Single and combined changes in a minibinder against an SRPBCC family protein

The target is an SRPBCC family protein from a Bacteroidales bacterium, possibly one domain of it.

Target sequence: MAEEICGKTIVIDRPSYAIYTAFSDLRNLVAAIPEDKKDMVTADADSISAKVQGFEIGIRVHQRTPFSRIDFEQNGQAPFPFFFSMIMDPMDDNRTYFHIELRAELNTMMKMFIGNRLQDLVDKLTDGITKAASGEMPEGFSSFDVSR

Starting binder sequence: QPSPEDQKELEELLDKLEKILDIIEERGAKNGAEALAMYFLAFKLFLYILALFGGPSDEEKRKKAMQHARDFLDFMMEDLKREEEEEEKKRQQ

This is the structural model for those sequences.
């Protein structure tokens, strides 16, 4: 039994192709990682993962719909299958309606316990992605490479 | 099915995670990549804790997973505390 959670929709002041390109090649995310931590990360165009204190954190691209949608699935250890999607819907040439969708198989006990907590977390993840996409990113393909 | 004691402990783990998220929001991330990484980590951890309600029927495996989640949350809290102390020292200089 699958549960679908839609995150809030945010307007990002970038064209949809720019957002898509930044997140479509997962090697771009490595550029944002501090140099002393890059050894902990494994990435290629389709996947990125890291091990942090015994937890394996990762995603893998499942499907790409150029400039409009990227479907991700869990990469690494997961207690149950989940998928999430980034959806980029052009508002105009320079702006994009952005949201994410999460799909997870939740049993009845999980649903009873969850309340609004999963929705809140999905909305916070939306905020994080929006911040990353909006221009605090470094120059060039290194939109995620912030020198500090 | 989790016992009332397990449900209480799982709620405590989720409350601790939410407290960590509040601290991260209050401090503000230095950049968008940092914010994304922290929220994604919290999201993955939330799903892990949530799965303890419906996943393992083996009580021993559930207890180990709950302890693993608690250890990680304690690690995150200690790391945030250390960073706050370092920033306070810089302000006092």
């Amino acid at each position: 039994m699958a549960e679908e959670i839609c995150g809030k929709t945010i307007v990002i002041d970038r064209p949809s192709y720019a957002i898509y390109t930044a997140f479509s090649d997962l090697r771009n995310l490595v550029a944002a990682i501090p140099e002393d931590k890059k050894d902990m990360v494994t990435a290629d165009a389709d996947s990125i993962s890291a091990k942090v204190q015994g937890f394996e954190i990762g995603i893998r691209v499942h499907q790409r719909t150029p400039f409009s949608r990227i479907d991700f699935e869990q990469n690494g250890q997961a207690p149950f299958p989940f998928f999430f999607s980034m959806i980029m819907d052009p508002m105009d040439d320079n702006r994009t309606y952005f949201h994410i969708e999460l799909r997870a198989e939740l049993n009845t006990m999980m649903k009873m316990f969850i309340g609004n907590r999963l929705q809140d977390l999905v909305d916070k993840l939306t905020d994080g992605i929006t911040k990353a996409a909006s221009g605090e990113m470094p120059e060039g393909f290194s939109s995620f490479d912030v020198s500090r | 099915q989790p016992s009332p004691e397990d449900q209480k402990e799982l709620e405590e783990l989720l409350d601790k995670l939410e407290k960590i998220l509040d601290i991260i929001e209050e401090r503000g991330a230095k950049n968008g990549a940092e914010a994304l990484a922290m929220y994604f980590l919290a999201f993955k951890l939330f799903l892990y804790i949530l799965a303890l309600f419906g996943g393992p029927s083996d009580e021993e495996k559930r207890k180990k997973a709950m302890q693993h989640a608690r250890d990680f949350l304690d690690f995150m809290m200690e790391d945030l505390k250390r960073e706050e102390e370092e920033e306070e020292k810089k302000r006092q200089q």

All structures and effects on binding described here are computed predictions, not measurements.

The first design changes binder helix 2 with F46V and L47K. In the parent, the best design so far, Phe46 rests on target Ile114, Arg117, Leu118 and Leu121, and Leu47 on target Phe80 and Phe82. Predicted affinity decreases. The binder shifts, with Val46 meeting target Phe82 and Leu102, and Lys47 meeting Gln74 and Phe82. Lost bulk and a charge on a nonpolar surface could both contribute.

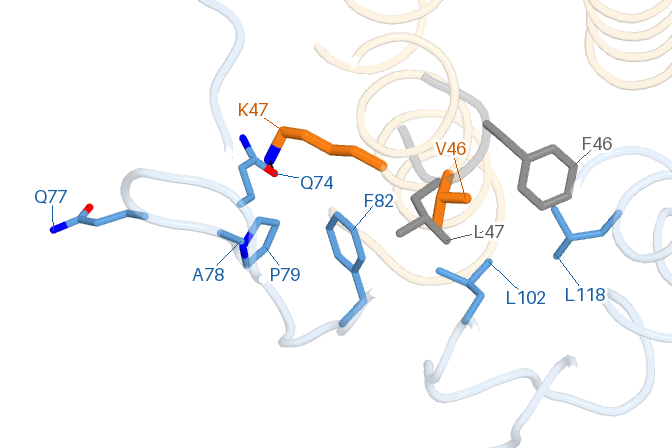
F46V and L47K near target Gln74, Phe82 and Leu102, with old side chains gray (overlaid on the new pose), new ones orange and target residues blue. Throughout, dashed lines are the polar contacts of just the one model drawn; only those that persist from model to model count as bonds in the text.

Next, E18S replaces a helix 1 glutamate paired with target Arg117, and L47P replaces the leucine on target Phe80 and Phe82. The modelled interaction gets weaker. In a shifted pose, Ser18 hydrogen-bonds to target Lys124, while Pro47 touches Gln74, Pro79 and Phe82. A salt bridge is gone, and a mid-helix proline probably strains the backbone.

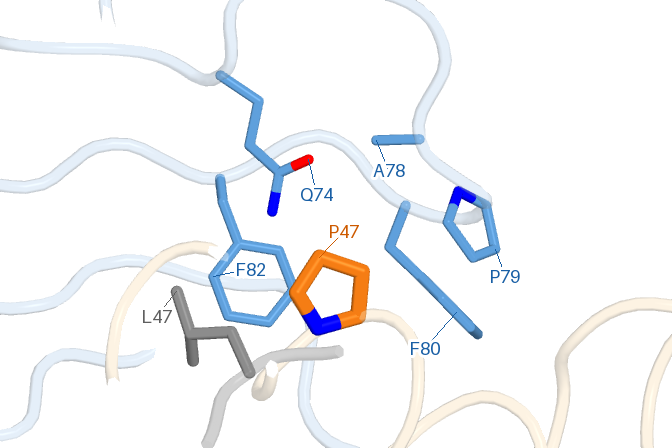
L47P with target Gln74, Pro79, Phe80 and Phe82.

A35S and L36T alter helix 2, where Ala35 has no stable partner and Leu36 contacts target Phe23 and Ile129. Predicted affinity is essentially unchanged. Ser35 remains unengaged, and Thr36 touches target Phe23 and Leu29, apparently an adequate substitute in this pose.

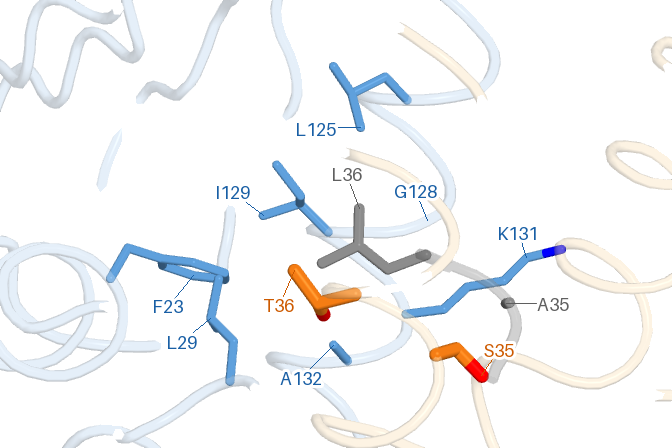
A35S and L36T near target Phe23, Leu29 and Ile129.

Another design combines D15W, L50M and A51L. Asp15 in helix 1 pairs with target Arg117; in helix 2, Leu50 lies against target Met110 and Ile114, and Ala51 against Pro79 and Phe80. The calculation disfavors it. No reliable binding arrangement emerges, so the lost charge pair and possible crowding are only candidate explanations.

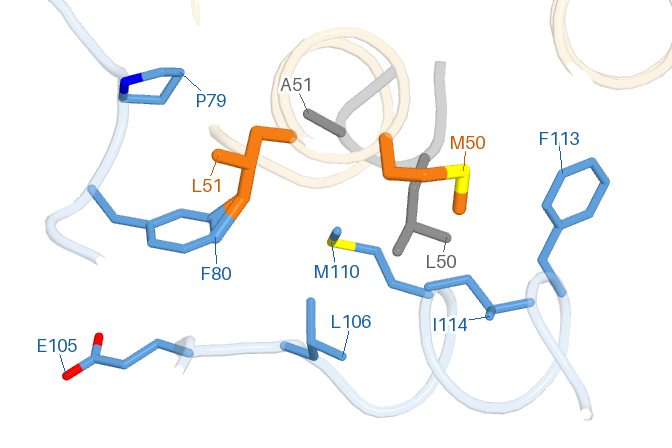
L50M and A51L near target Pro79, Phe80, Met110 and Ile114.

L36K, G54L and A69Y replace the leucine on target Phe23 and Ile129, a loop glycine grazing target Asn107 and Met110, and a helix 3 alanine without steady contacts. The result is a large predicted loss. The binder cannot be placed with confidence; lysine may suit the hydrophobic site poorly, but the other changes could also be responsible.

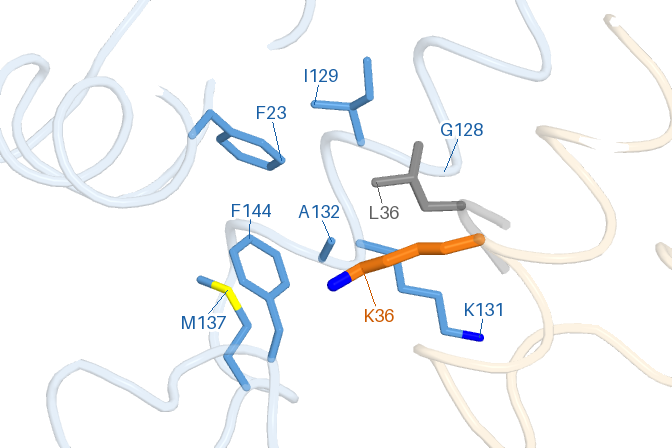
L36K, overlaid on the parent's pose, near target Phe23 and Ile129.

A29S and A33I act on a loop alanine that brushes target Lys131 and a helix 2 alanine that brushes Ala32 and Ala132. The modelled interaction holds steady. Ser29 stays marginal, and Ile33 packs against target Leu29 and Ala32 without evident benefit. The starting design remains the parent.

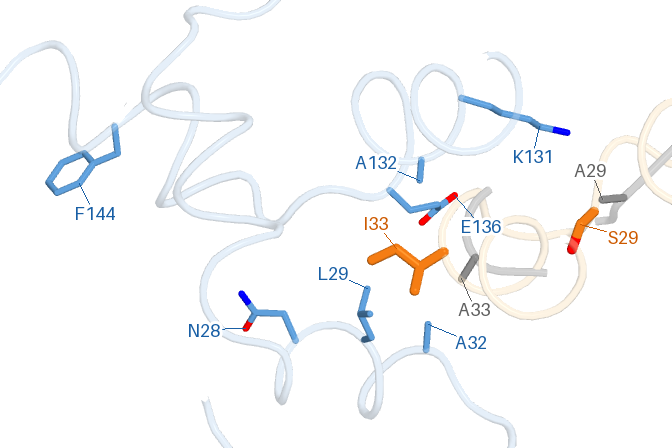
A29S and A33I near target Leu29, Ala32 and Lys131.

E18D, F53W and F72E span all three helices. Glu18 pairs with target Arg117, Phe53 touches target Phe113, and Phe72 sits on target Val52 and Phe55. Predicted affinity increases, and this design becomes the parent. The binder repositions: Asp18 keeps the salt bridge, Trp53 covers target Met109, Met110 and Phe113, and Glu72 only skims Met40. The broader indole ring plausibly suits that nonpolar patch, although no change is tested alone.

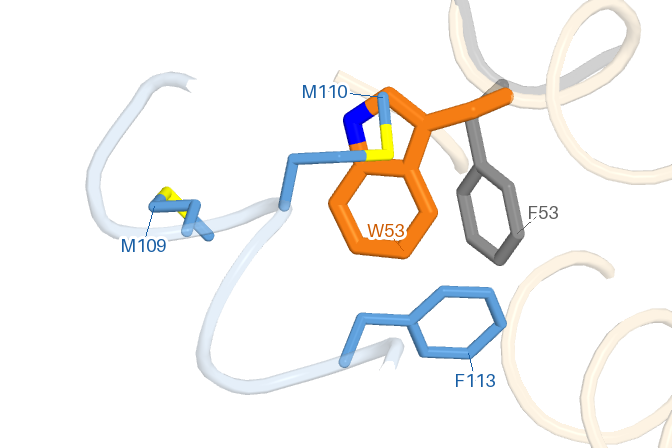
F53W with target Met109, Met110 and Phe113.

L36N, A37Y and Y48I all fall in helix 2. Leu36 now nestles among target Phe23, Leu29, Gly128, Ile129 and Ala132; Ala37 touches target Ala32 and Ile33, and Tyr48 touches Val52, Phe55 and Ile57. A predicted loss follows. Tyr37 adds target Pro34, but Asn36 retains only Gly128 and Ile129, and Ile48 only Val52. Thinner hydrophobic packing is a likely cause.

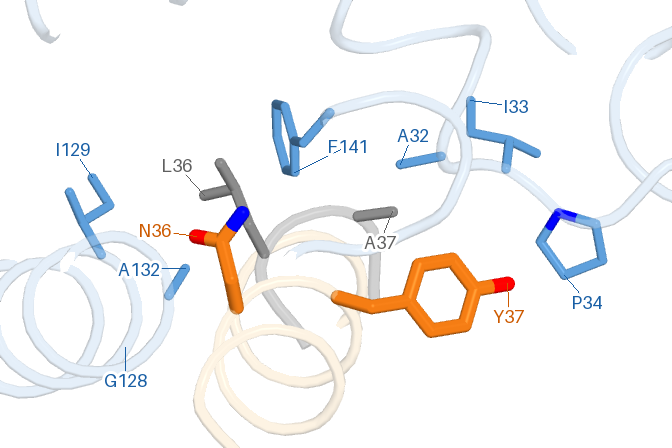
L36N and A37Y near target Ile33, Pro34, Gly128 and Ile129.

L21W and F40L replace a helix 1 leucine on target Leu121 and Lys124 and a helix 2 phenylalanine on target Leu29 and Ile48. The modelled interaction weakens. Trp21 finds no new partners, Leu40 no longer reaches Ile48, and binder Trp53 loses target Met110. Leucine may be too short at position 40.

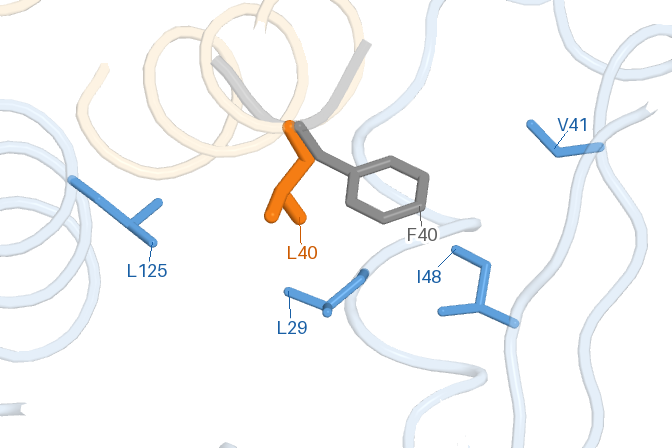
F40L with target Leu29 and Ile48.

G32K and E72I alter two lightly engaged residues: Gly32, at the start of helix 2 near target Gly128, Lys131 and Ala132, and Glu72, near target Met40. This pair is disfavored by the calculation. Ile72 reaches target Val52 and Phe55, but the binder moves and its Leu47 loses target Pro79. Lys32 only grazes target Lys131, whose like charge may repel it.

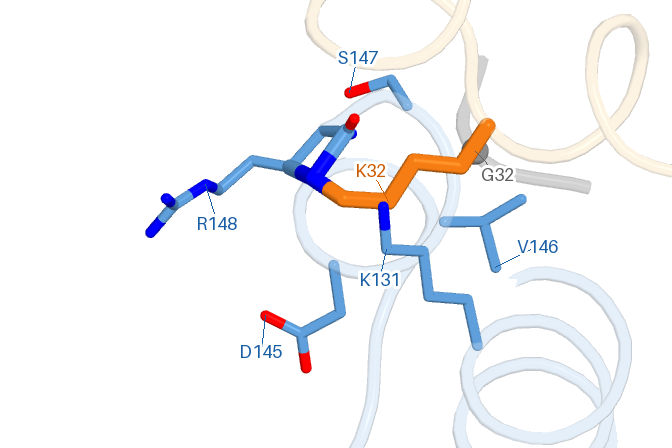
G32K near target Lys131 and Asp145.

A33L, Y48E and F75P come next. Ala33 contacts target Ala32 and Pro138, Tyr48 contacts target Val52, Phe55 and Ile57, and Phe75 in helix 3 has no regular partner. Predicted affinity stays about level, so the parent is kept. Leu33 touches target Ala32 and Ala132, Glu48 keeps Val52 and Ile57, and Pro75 is unengaged. New packing elsewhere, including binder Leu41 on target Ile33, may offset the missing ring.

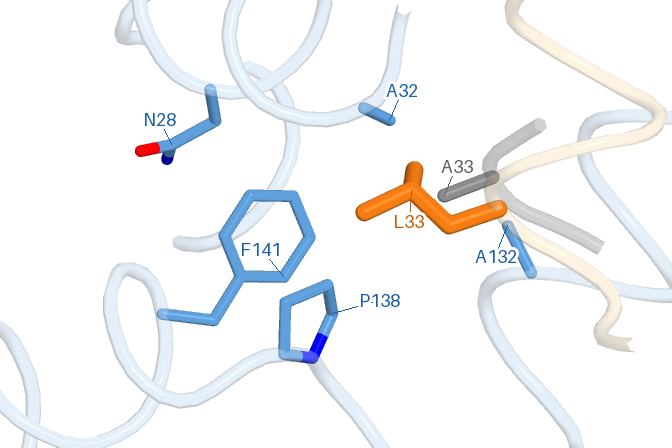
A33L near target Ala32, Ala132 and Pro138.

D22M, L36Y and F46Y replace a helix 1 aspartate just reaching target Lys124, the leucine in the target's Phe23 pocket, and the phenylalanine on target Ile114, Arg117, Leu118 and Leu121. Predicted affinity falls sharply. In an altered pose, Met22 has no steady partner, Tyr36 keeps only target Ile129, and Tyr46 only Arg117 and Leu121. Both hydrophobic sites may accommodate a hydroxyl-bearing ring poorly.

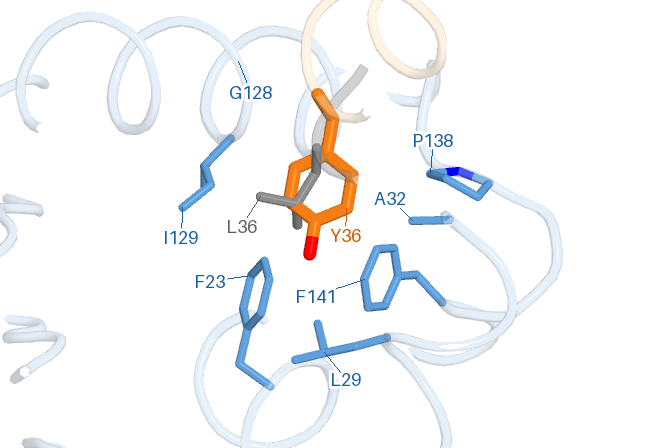
L36Y near target Phe23, Leu29 and Ile129.

Q1W, E11D and F46W change the terminal glutamine on target Met109, a helix 1 glutamate on target Phe113, and the same Phe46. The outcome is a predicted loss. All three keep their partners, and Asp11 adds a salt bridge to target Arg117. However, binder Leu21 leaves target Leu121 and binder Glu25 loses its pairing with Lys124, perhaps because the bulkier Trp46 nudges helix 1.

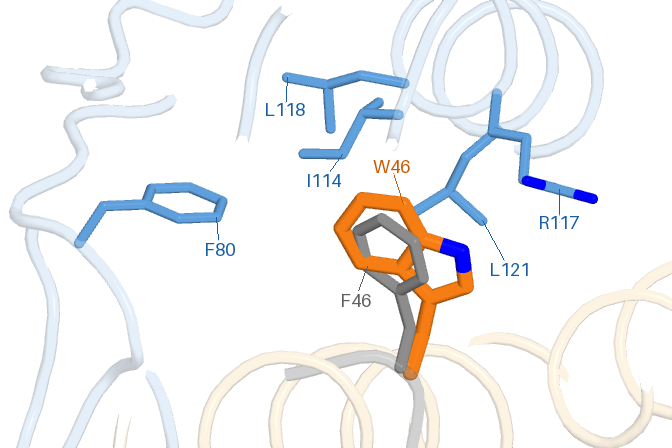
F46W with target Ile114, Arg117, Leu118 and Leu121.

G32P and A65R replace the glycine lightly touching target Gly128, Lys131 and Ala132 and a helix 3 alanine with no consistent contact. The modelled interaction gets much stronger, making this the new parent. The binder reseats, with Pro32 against target Phe23, Ala132 and Ala133, while Arg65 merely brushes Phe55. Proline fits well at a helix start and offers a compact nonpolar ring, so it is the likelier contributor, though the pair is not separated.

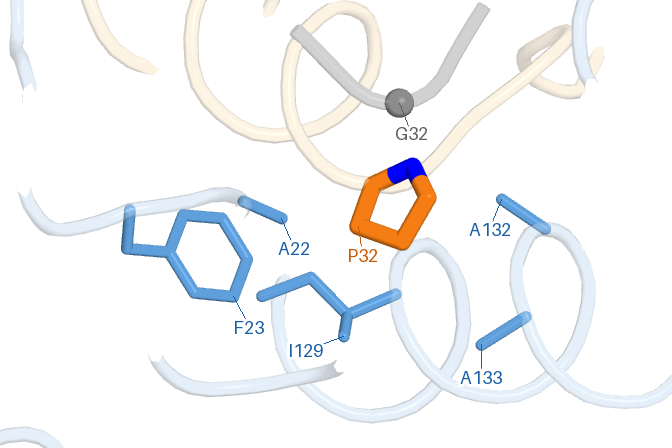
G32P with target Phe23, Ala132 and Ala133.

Y48E is then combined with L50V. In this parent, Tyr48 lies on target Val52, Gln53 and Phe55, and Leu50 on target Pro79, Phe80, Phe113 and Ile114. The calculation strongly disfavors the pair. The pose changes: Glu48 only skims target Pro79, Val50 touches Met110, Phe113 and Ile114, and binder Pro32 leaves target Phe23. Since Y48E was tolerated earlier, either the shorter valine is at fault or this pose depends more on the tyrosine.

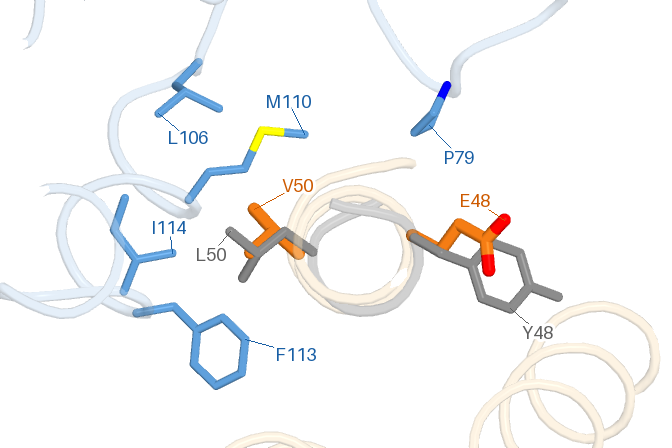
Y48E and L50V near target Pro79, Met110, Phe113 and Ile114.

L36I and L45R both lie in helix 2, where Leu36 now contacts target Phe23, Leu29, Met86 and Leu125, and Leu45 has no lasting target contact. Predicted affinity drops markedly. The binder shifts, Ile36 trades Leu125 for Ile129, and Arg45 finds no partner. The contacts do not explain so large an effect; arginine might disturb the binder's own packing.

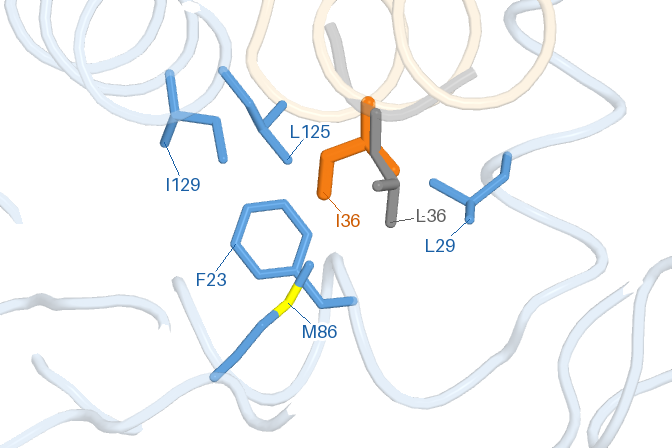
L36I with target Phe23, Leu29, Met86, Leu125 and Ile129.

E11Q, K44M and F75Y replace the glutamate on target Phe113, a helix 2 lysine on target Ile57, and a phenylalanine grazing target Lys37. The modelled interaction becomes far weaker. Gln11 keeps Phe113, Met44 adds target Ala50 and Gly58, and Tyr75 is unengaged. The binder also moves, pulling Pro32 off target Phe23, Ala132 and Ala133, which probably outweighs the added packing.

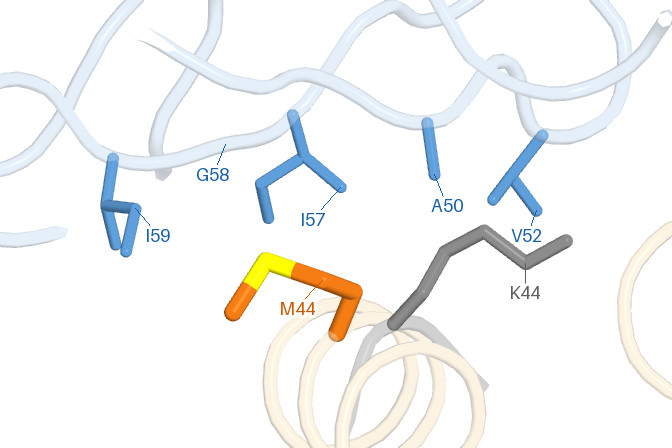
K44M with target Ala50, Ile57 and Gly58.

E11Q is also paired with A29K, changing the glutamate on target Phe113 and the loop alanine just touching target Ala132. This gives a large predicted loss. Gln11 stays on Phe113 and Lys29 has no steady partner, but in the shifted pose binder Pro32 again leaves target Phe23, and binder Asp22 loses its salt bridge to Lys124. The shared E11Q suggests that negative charge near target Arg117 matters, although it is never isolated.

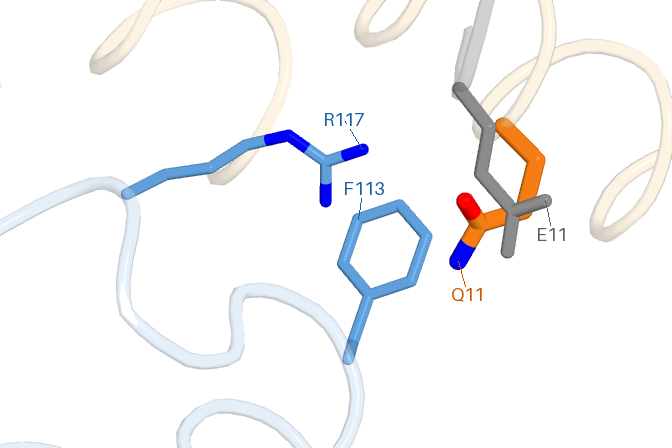
E11Q with target Phe113 and Arg117.

The best design overall carries E18D, G32P, F53W, A65R and F72E. It shows a large predicted gain over the start and has a confidently modelled interface.

Final binder sequence: QPSPEDQKELEELLDKLDKILDIIEERGAKNPAEALAMYFLAFKLFLYILALWGGPSDEEKRKKRMQHARDELDFMMEDLKREEEEEEKKRQQ

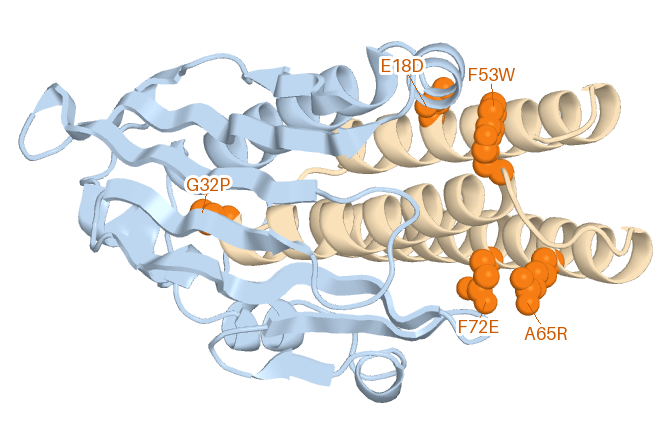
The final complex, with the target pale blue, the binder pale orange and side chains that differ from the start as orange spheres.

Against this target, the predictions favor a long, largely hydrophobic helix 2 flanked by acidic residues on helix 1, though combined changes make individual preferences tentative. At one end, binder Pro32 and Leu36 supply compact nonpolar side chains to the pocket around target Phe23. Along the middle, Phe40, Phe43 and Phe46 provide aromatic bulk, Leu47 and Leu50 pack against target Pro79 and Phe80, and Tyr48 covers target Val52 and Phe55. At the other end, the broad ring of Trp53 spans target Met109, Met110 and Phe113. On helix 1, Asp15 and Asp18 pair with target Arg117, Asp22 and Glu25 pair with Lys124, and Glu11 appears worth keeping.

The calculations generally disfavor designs with lysine at binder positions 32, 36 or 47, proline in the middle of helix 2, smaller residues at 40 or 50, or valine, tyrosine or tryptophan in place of Phe46. Added local contacts are not enough for a predicted gain, particularly when the binder shifts and Pro32 leaves its pocket.